The surface covered by this binder is a largely helical patch on a DUSAM domain-containing protein from Haloferax, where leucine, valine, alanine and tyrosine side chains lie among charged and polar ones. The binder is a 123-residue nanobody, which meets the patch with its three CDR loops and part of its framework.

The target sequence is: MTDAVDLPVRVRDALTAAFGDAREAIRSGDTETARECTEKASRILQHKVPPSPLKEQLKHGLAAVERTVADEPLVASEYLRLMKQLLDE

The starting nanobody is: QVQLQESGGGLVQAGGSLRLSCAASGRTSSLSFMGWFRQAPGKEREFVTAIIWDGGLTNYADSVKGRFTISRDNAKNTAYLQMNSLKPEDTAVYYCAGLSVSLSRSDPSRVYWGQGTQVTVSS

Computed backbone of the complex, before any changes:
């Protein structure tokens, strides 16, 4: 894996928390809270992450979650897990 | 649209190995995620593994870590699942899933599913 971007710890932690909170909301059936969490992550990504393959990957992941959270929550949840994993590398 | 075709399922003894394939055809340029889910009789479908970013990152369910390996051949638009050290509890129908992703709000992201392939692990 060579696509990692060196992010400030507070940015990485904020994104990780938003993805985790979104997954928890999905588990509880709370689609509205899940969308709020992904919108927060999108704003962090837009403003705090420099142009990079990681940024593009996370943008695509957030779009996928937004479009699947209501109708395919299992897929949305596992995509969020993958995005968290990407941040740990 | 995208069509997904699984192959490689079958009957195997515990401890054995199988390799599943999922070939994607059609408008495949938008596929950024390919993965596997499985469903045993009477149980909910569960996540097994996925690969994204042309093979850049993988994720595995805890129950299969260390035994299963996912890979992707982007030239063939095909994902592979190498399943080693199979156990009777791995018996299930395995479904390939592909996620088409769009950044445009007017162009919907879609999840595509294969028809499934049976894996049976005898004790």
């Amino acid at each position: 894996m060579t696509d990692a971007v060196d992010l400030p710890v507070r940015v990485r932690d904020a994104l990780t928390a938003a993805f985790g909170d979104a997954r928890e909301a999905i588990r509880s059936g709370d689609t509205e809270t899940a969308r709020e969490c992904t919108e927060k992550a999108s704003r962090i990504l837009q403003h705090k992450v420099p142009p990079s393959p990681l940024k593009e990957q996370l943008k695509h992941g957030l779009a996928a979650v937004e479009r699947t959270v209501a109708d395919e929550p299992l897929v949305a949840s596992e995509y969020l897990r993958l995005m968290k994993q990407l941040l740990d590398e | 649209q995208v069509q997904l075709q699984e192959s490689g399922g079958g009957l195997v003894q515990a401890g054995g190995s199988l390799r599943l394939s999922c070939a994607a055809s059609g408008r495949t340029s938008s596929l950024s995620f390919m993965g596997w889910f499985r469903q045993a009789p009477g149980k909910e479908r569960e996540f097994v593994t996925a690969i994204i970013w042309d093979g850049g990152l993988t994720n595995y369910a805890d129950s299969v870590k260390g035994r299963f390996t996912i890979s992707r051949d982007n030239a063939k638009n095909t994902a592979y699942l190498q399943m080693n050290s199979l156990k009777p509890e791995d018996t299930a129908v395995y479904y390939c899933a592909g996620l088409s992703v769009s950044l445009s709000r007017s162009d919907p992201s879609r999840v595509y599913w294969g028809q499934g392939t049976q894996v049976t692990v005898s004790s």

Residues are numbered sequentially along each chain, with no antibody numbering scheme. All structures and binding outcomes here are computed, and none has been checked by experiment. Each mutant is built on, and compared with, the current lead, which at first is the starting nanobody. Substitutions are always in the binder.

What is the net effect on binding of changing tryptophan 53 to phenylalanine? Prediction: no net effect. In CDR2, Trp53 rests against the target's Gln57. Phenylalanine keeps that contact and also reaches target Leu86, so a smaller aromatic ring seems able to do the job. With no advantage to the swap, tryptophan stays.

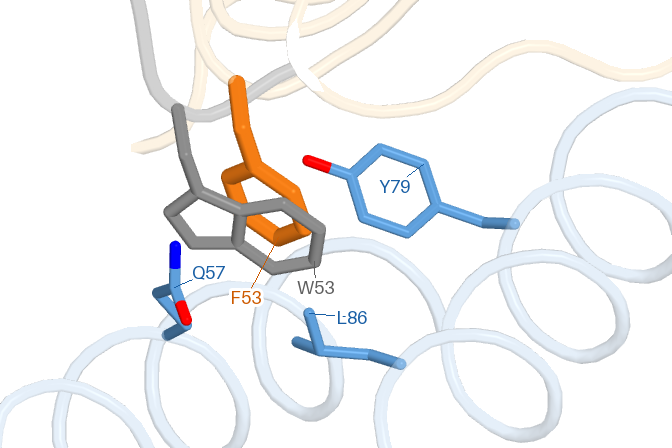
Tryptophan 53 to phenylalanine, with the old side chain in gray, the new one in orange, and target Gln57, Tyr79 and Leu86 in blue. These views use one predicted model apiece and draw its polar contacts as dashes; the text follows the consensus of the predictions, so the two can differ.

Is glycine 56 to serine an upgrade or a downgrade? Prediction: neither, a sideways move. This CDR2 position makes no lasting contact with the target as either residue. A small polar side chain apparently fits without contributing anything, and the lead is unchanged.

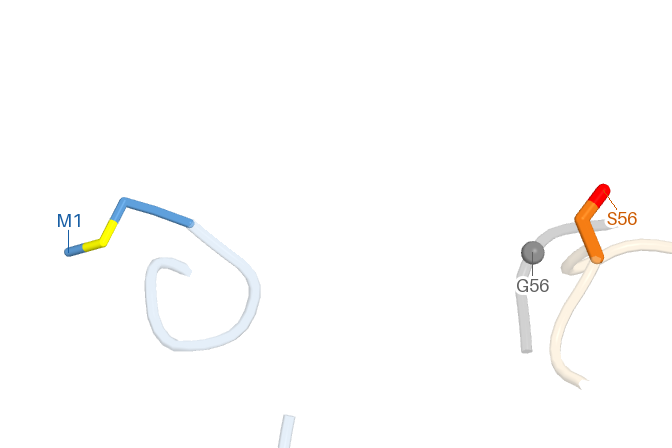
Glycine 56 to serine, shown with target Met1.

What does glycine 56 to isoleucine do to binding? Prediction: binding becomes weaker. The mutant has no reliable modelled placement on the target, so there are no new contacts to inspect. Since serine is tolerated, the trouble may be isoleucine's bulky, branched side chain, which could crowd the loop or restrict its backbone. Gly56 stays.

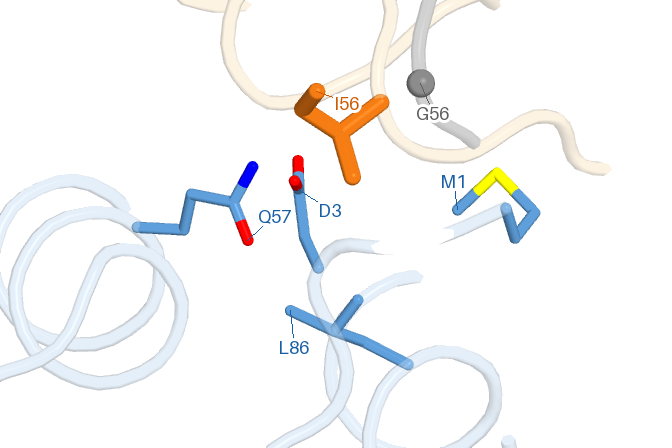
Glycine 56 to isoleucine, laid onto the earlier design's pose, with target Met1, Asp3, Gln57 and Leu86.

Do asparagine 59 to glutamine and leucine 103 to tyrosine make a stronger binder? Prediction: no, a weaker one. In the lead, Asn59 of CDR2 hydrogen bonds to target Arg81 and lies against Arg81 and Leu82, while Leu103 of CDR3 only grazes target Ala63. The mutant's position on the target is uncertain. A longer amide might misplace the hydrogen bond, or the tyrosine ring might not fit, but the two cannot be separated. Neither is kept.

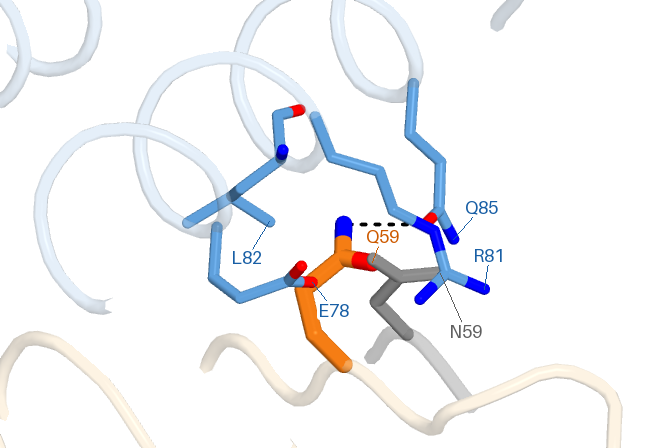
Asparagine 59 to glutamine, with target Glu78, Arg81, Leu82 and Gln85.

What is the net effect of valine 101 to leucine together with aspartate 107 to asparagine? Prediction: a net gain in binding. Both positions are in CDR3. Val101 touches target His60, whereas the longer leucine also spreads over Ala63, Ala64 and Arg67. The backbone of binder Ser102 gains a hydrogen bond to Arg67, although Asn59 loses its bond to Arg81.

Residue 107 has no steady hold on the target in either form, but removing its negative charge could affect the loop. The wider packing is thus only one possible explanation. This double mutant becomes the current lead.

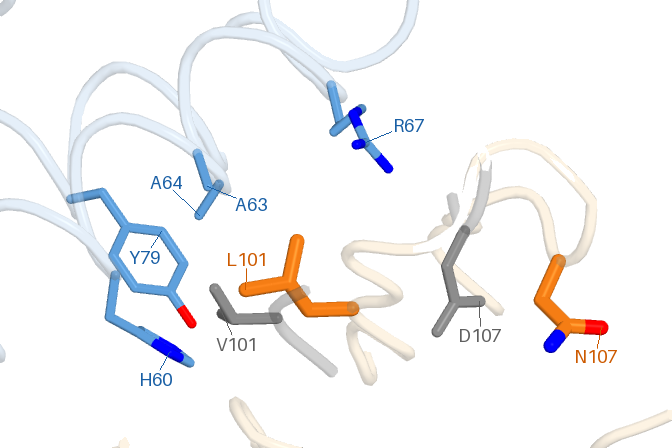
Valine 101 to leucine and aspartate 107 to asparagine, with target His60, Ala63, Ala64, Arg67 and Tyr79.

Is serine 32 to asparagine, paired with leucine 101 to valine, an upgrade or a downgrade? Prediction: an upgrade. Residue 32, in CDR1, hydrogen bonds to target Tyr79 both before and after. The restored Val101 touches His60, Ala64 and Tyr79, giving up leucine's reach to Ala63 and Arg67.

The whole nanobody also shifts. Its Phe33 gains contact with target Leu82, Phe37 with Glu78, and Leu57 with Gln85. In exchange, binder Asp62 loses its salt bridge to Arg81, and Ser102 and Ser109 lose hydrogen bonds to Arg67. Better packing may outweigh those polar losses, though neither substitution can claim the credit alone. The new lead carries Asn32 and Asn107, with valine back at 101.

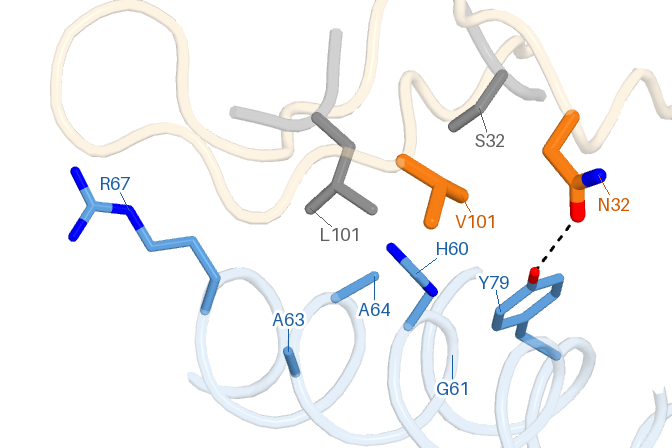
Leucine 101 to valine and serine 32 to asparagine, with target His60, Ala63, Ala64, Arg67 and Tyr79.

What consequence does leucine 57 to phenylalanine have? Prediction: binding becomes much weaker. The binder's Leu57, in CDR2, nestles against target Leu82, Gln85 and Leu86. With phenylalanine, no dependable binding arrangement emerges. Both residues are hydrophobic, so shape is the likely issue: a flat, rigid ring may not settle where leucine does. Leu57 is retained.

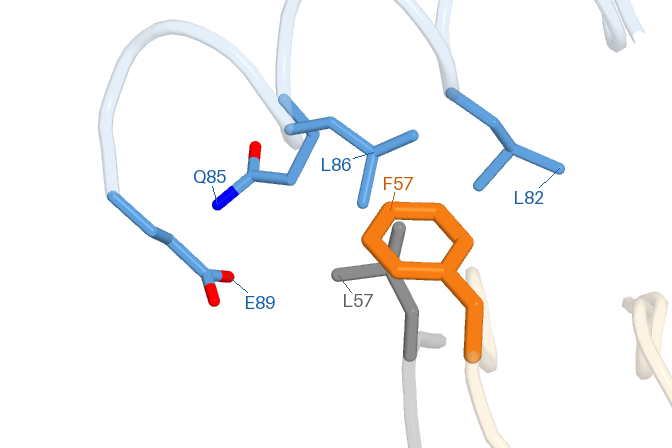
Leucine 57 to phenylalanine, with target Leu82, Gln85, Leu86 and Glu89.

Is the mutant with asparagine 59 to arginine and serine 109 to isoleucine a stronger binder? Prediction: no, it is weaker. Arg59 keeps asparagine's contacts with target Arg81 and Leu82 and adds a salt bridge to Glu78, but it also brings a positive charge close to Arg81. In CDR3, Ile109 extends serine's contacts with Ala64 and Arg67 to include Ala63.

Meanwhile, binder Phe37 comes away from Glu78, and Pro108 from Arg67. Charge repulsion, disturbed packing or both could outweigh the additions, and the pair is dropped.

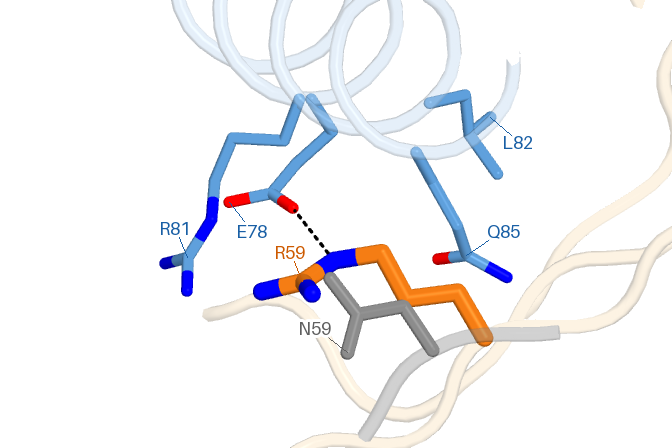
Asparagine 59 to arginine, with target Glu78, Arg81, Leu82 and Gln85.

What is the net effect of changing leucine 57 to tryptophan? Prediction: a large net loss in binding. Leucine's fit against target Leu82, Gln85 and Leu86 gives way to a complex that cannot be modelled with confidence. Together with the phenylalanine result, this suggests the site suits an aliphatic side chain better than a large ring. The lead keeps leucine.

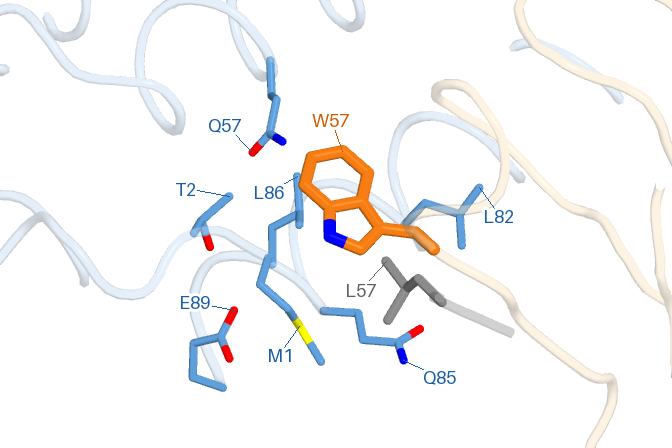
Leucine 57 to tryptophan, with nearby target residues including Gln57, Leu82, Gln85 and Leu86.

Is tryptophan 53 to glycine an upgrade or a downgrade? Prediction: a steep downgrade. In the current lead, Trp53 touches target Gln57 and Leu86, and without its side chain the nanobody finds no convincing placement. Phenylalanine was tolerated in the starting design, so the position probably needs some bulk, either to cover the target or to support CDR2. Trp53 stays.

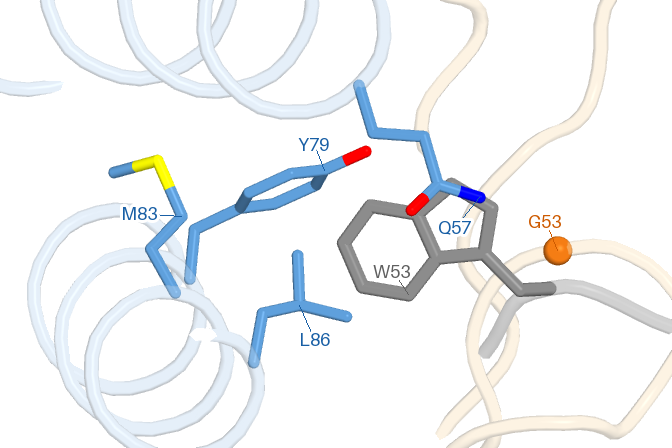
Tryptophan 53 to glycine, with target Gln57, Tyr79, Met83 and Leu86.

How does serine 109 to threonine affect binding? Prediction: binding becomes much weaker. Serine sits against target Ala64 and Arg67, while threonine keeps only Arg67. Binder Pro108 also loses Arg67, and Phe37 loses Glu78, just as in the mutant containing Ile109. Threonine and isoleucine both branch right next to the backbone, which may nudge CDR3 and unsettle packing farther away. Serine remains.

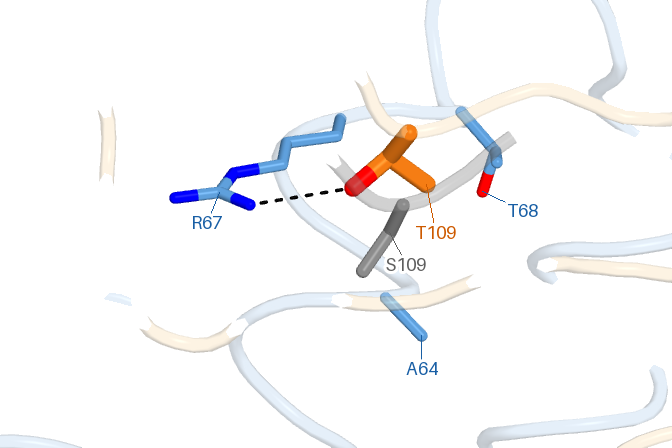
Serine 109 to threonine, with target Ala64, Arg67 and Thr68.

Do asparagine 32 to valine and asparagine 59 to leucine give a stronger binder? Prediction: no, it binds about as well. Val32 replaces the hydrogen bond to target Tyr79 with nonpolar contact. Leu59 keeps Arg81 and Leu82 and adds Gln85, while binder Ile52 loses touch with Tyr79. The hydrogen bond from position 32 therefore seems replaceable, at least in this pairing. The lead does not change.

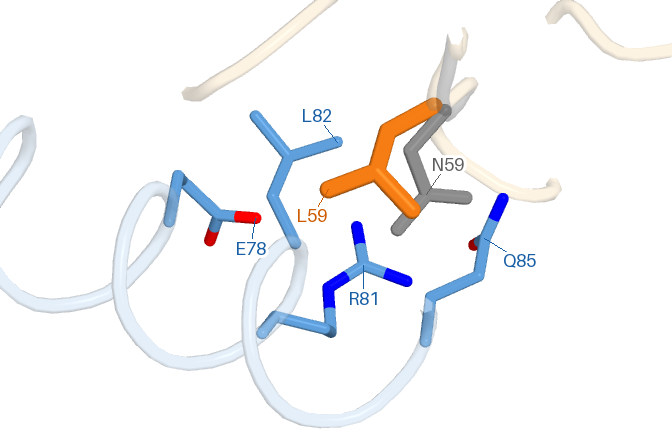
Asparagine 59 to leucine in the double mutant, with target Glu78, Arg81, Leu82 and Gln85.

What is the net effect of isoleucine 52 to valine plus valine 111 to threonine? Prediction: a large net loss in binding. In the lead, Ile52 of CDR2 covers target Tyr79 and Leu82, and Val111 of CDR3 meets Thr68, Glu72 and Val75. The mutant has no trustworthy docked structure. One substitution shortens a hydrophobic side chain and the other swaps a methyl for a hydroxyl, so either could weaken the packing. Both are discarded.

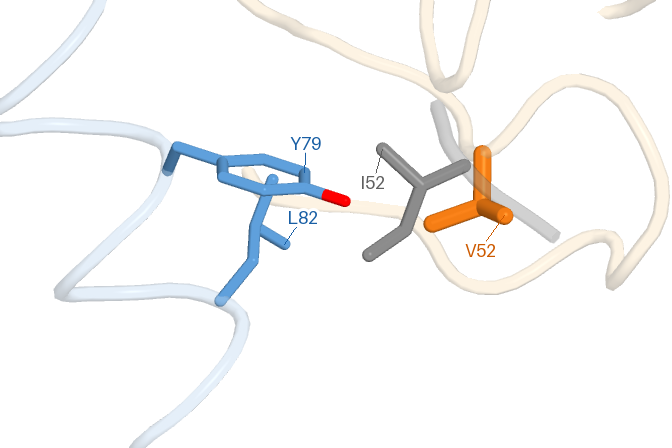
Isoleucine 52 to valine, laid onto the earlier design's pose, with target Tyr79 and Leu82.

Is asparagine 59 to leucine, on its own, an upgrade or a downgrade? Prediction: a major downgrade. Leucine touches target Arg81 and Leu82 just as asparagine does, so the local contacts do not explain it. Elsewhere, binder Val101 gains Ala63, but Asn32 loses its hydrogen bond to Tyr79, Phe33 loses Val75, and Phe37 loses Glu78.

The same leucine was tolerated alongside Val32, which suggests that positions 32 and 59 are coupled. Perhaps valine's packing accommodates a small displacement that a directional hydrogen bond cannot. The lead keeps both asparagines.

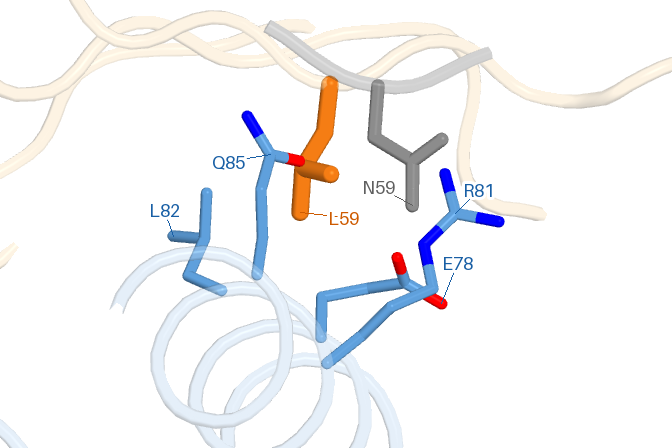
Asparagine 59 to leucine as a single substitution, with target Glu78, Arg81, Leu82 and Gln85.

What follows from phenylalanine 33 to isoleucine together with isoleucine 52 to lysine? Prediction: binding becomes weaker. The nanobody adopts a different orientation. Phe33 of CDR1 had spanned target Val75, Tyr79 and Leu82, whereas Ile33 meets Leu74 and Val75. Lys52 leaves Tyr79 and Leu82 for Leu74 and a salt bridge with Glu78, which puts it near the like charges of Arg23 and Arg81. The salt bridge is apparently poor compensation for the hydrophobic contacts given up, and neither substitution is carried forward.

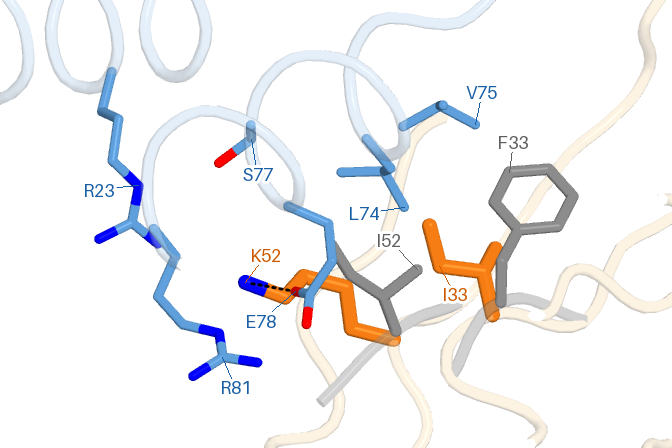
Isoleucine 52 to lysine and phenylalanine 33 to isoleucine, with the old binder laid onto the new pose beside target Arg23, Leu74, Val75, Glu78 and Arg81.

Do asparagine 59 to isoleucine and serine 109 to arginine make a stronger binder? Prediction: no, a far weaker one. The lead has Asn59 against target Arg81 and Leu82, and Ser109 against Ala64 and Arg67, but the mutant cannot be placed with any assurance. Arginine would bring bulk and positive charge next to Arg67, while isoleucine might disturb the fit as leucine did at 59. Either could be responsible, and the lead stands.

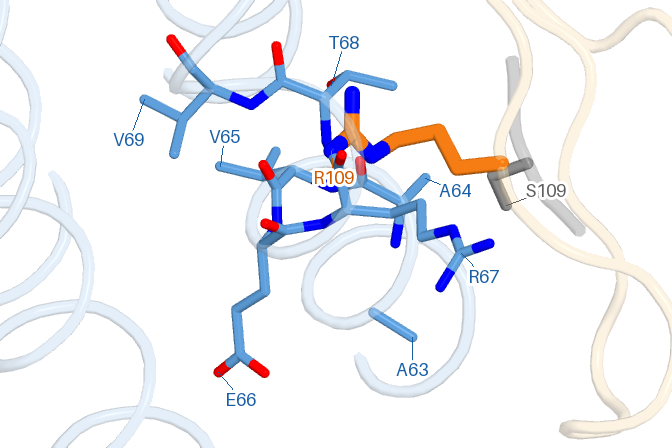
Serine 109 to arginine, laid onto the earlier design's pose, with target residues including Ala64, Arg67 and Thr68.

What is the net effect of changing isoleucine 52 to leucine? Prediction: a net gain in binding. Leucine preserves the contacts with target Tyr79 and Leu82 and also reaches Leu86, while framework Arg45 lets go of target Leu74. The two side chains are isomers, so the benefit probably comes from shape, with leucine's branch lying farther out and covering more of the hydrophobic patch. Leu52 joins the lead.

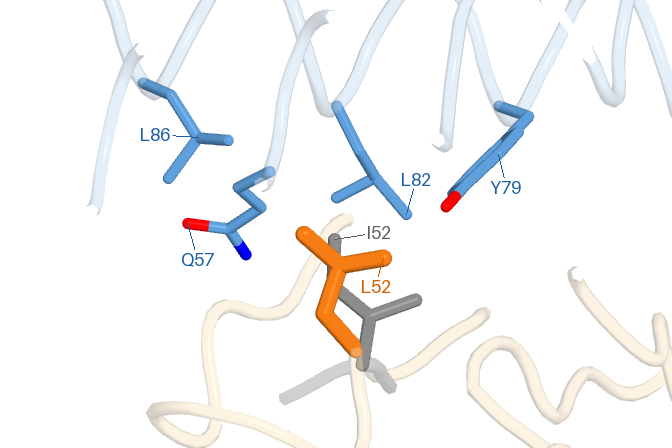
Isoleucine 52 to leucine, with target Gln57, Tyr79, Leu82 and Leu86.

This mutant is the best design overall, with a confidently modelled interface and predicted binding far better than the start's. It carries serine 32 to asparagine, isoleucine 52 to leucine and aspartate 107 to asparagine, of which only the leucine was tested alone.

The final sequence is: QVQLQESGGGLVQAGGSLRLSCAASGRTSSLNFMGWFRQAPGKEREFVTAILWDGGLTNYADSVKGRFTISRDNAKNTAYLQMNSLKPEDTAVYYCAGLSVSLSRSNPSRVYWGQGTQVTVSS

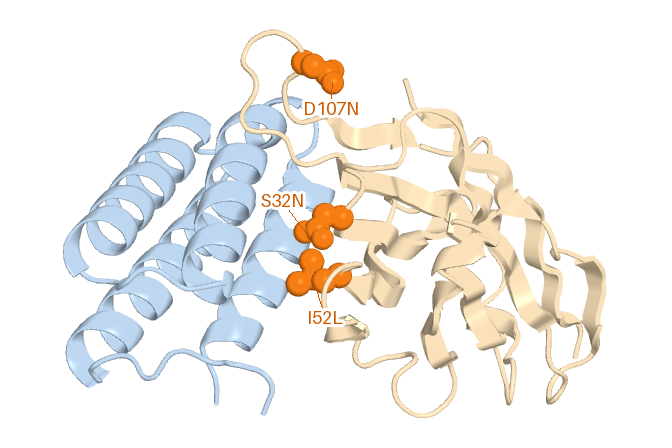
The whole final complex, with the target in pale blue, the binder in pale orange, and side chains that differ from the start as orange spheres.

What this target wants, according to the predictions, is closely fitted hydrophobic cover over its Tyr79, Leu82 and Leu86. The binder supplies it with an aromatic ring at 33 and leucines at 52 and 57, helped by Leu99 and Val101 on Tyr79. Nearby, the predictions favor asparagines at 32 and 59, which in the final model hydrogen bond to target Tyr79 and Gln85 respectively. They also favor an aromatic at 53, even though it is not among the final model's contacts.

Across the rest of the patch, framework Phe37 and Phe47 cover target Leu74, Val75 and Glu78, while binder Val111 and Trp113 meet Glu72 and Val75. On the His60 to Arg67 stretch, the favored CDR3 is compact, with valine at 101 and serine at 109.

The predictions argue against large rings at 57, glycine at 53, isoleucine at 56, anything larger than serine at 109, and leucine at 59 while 32 remains asparagine. Both mutants that reach for target Glu78 with a positive charge also end up near Arg81 and are predicted to bind less well, although each carries a second substitution. Overall, the modelled interface favors side chains that fit their own spot while leaving the surrounding packing intact.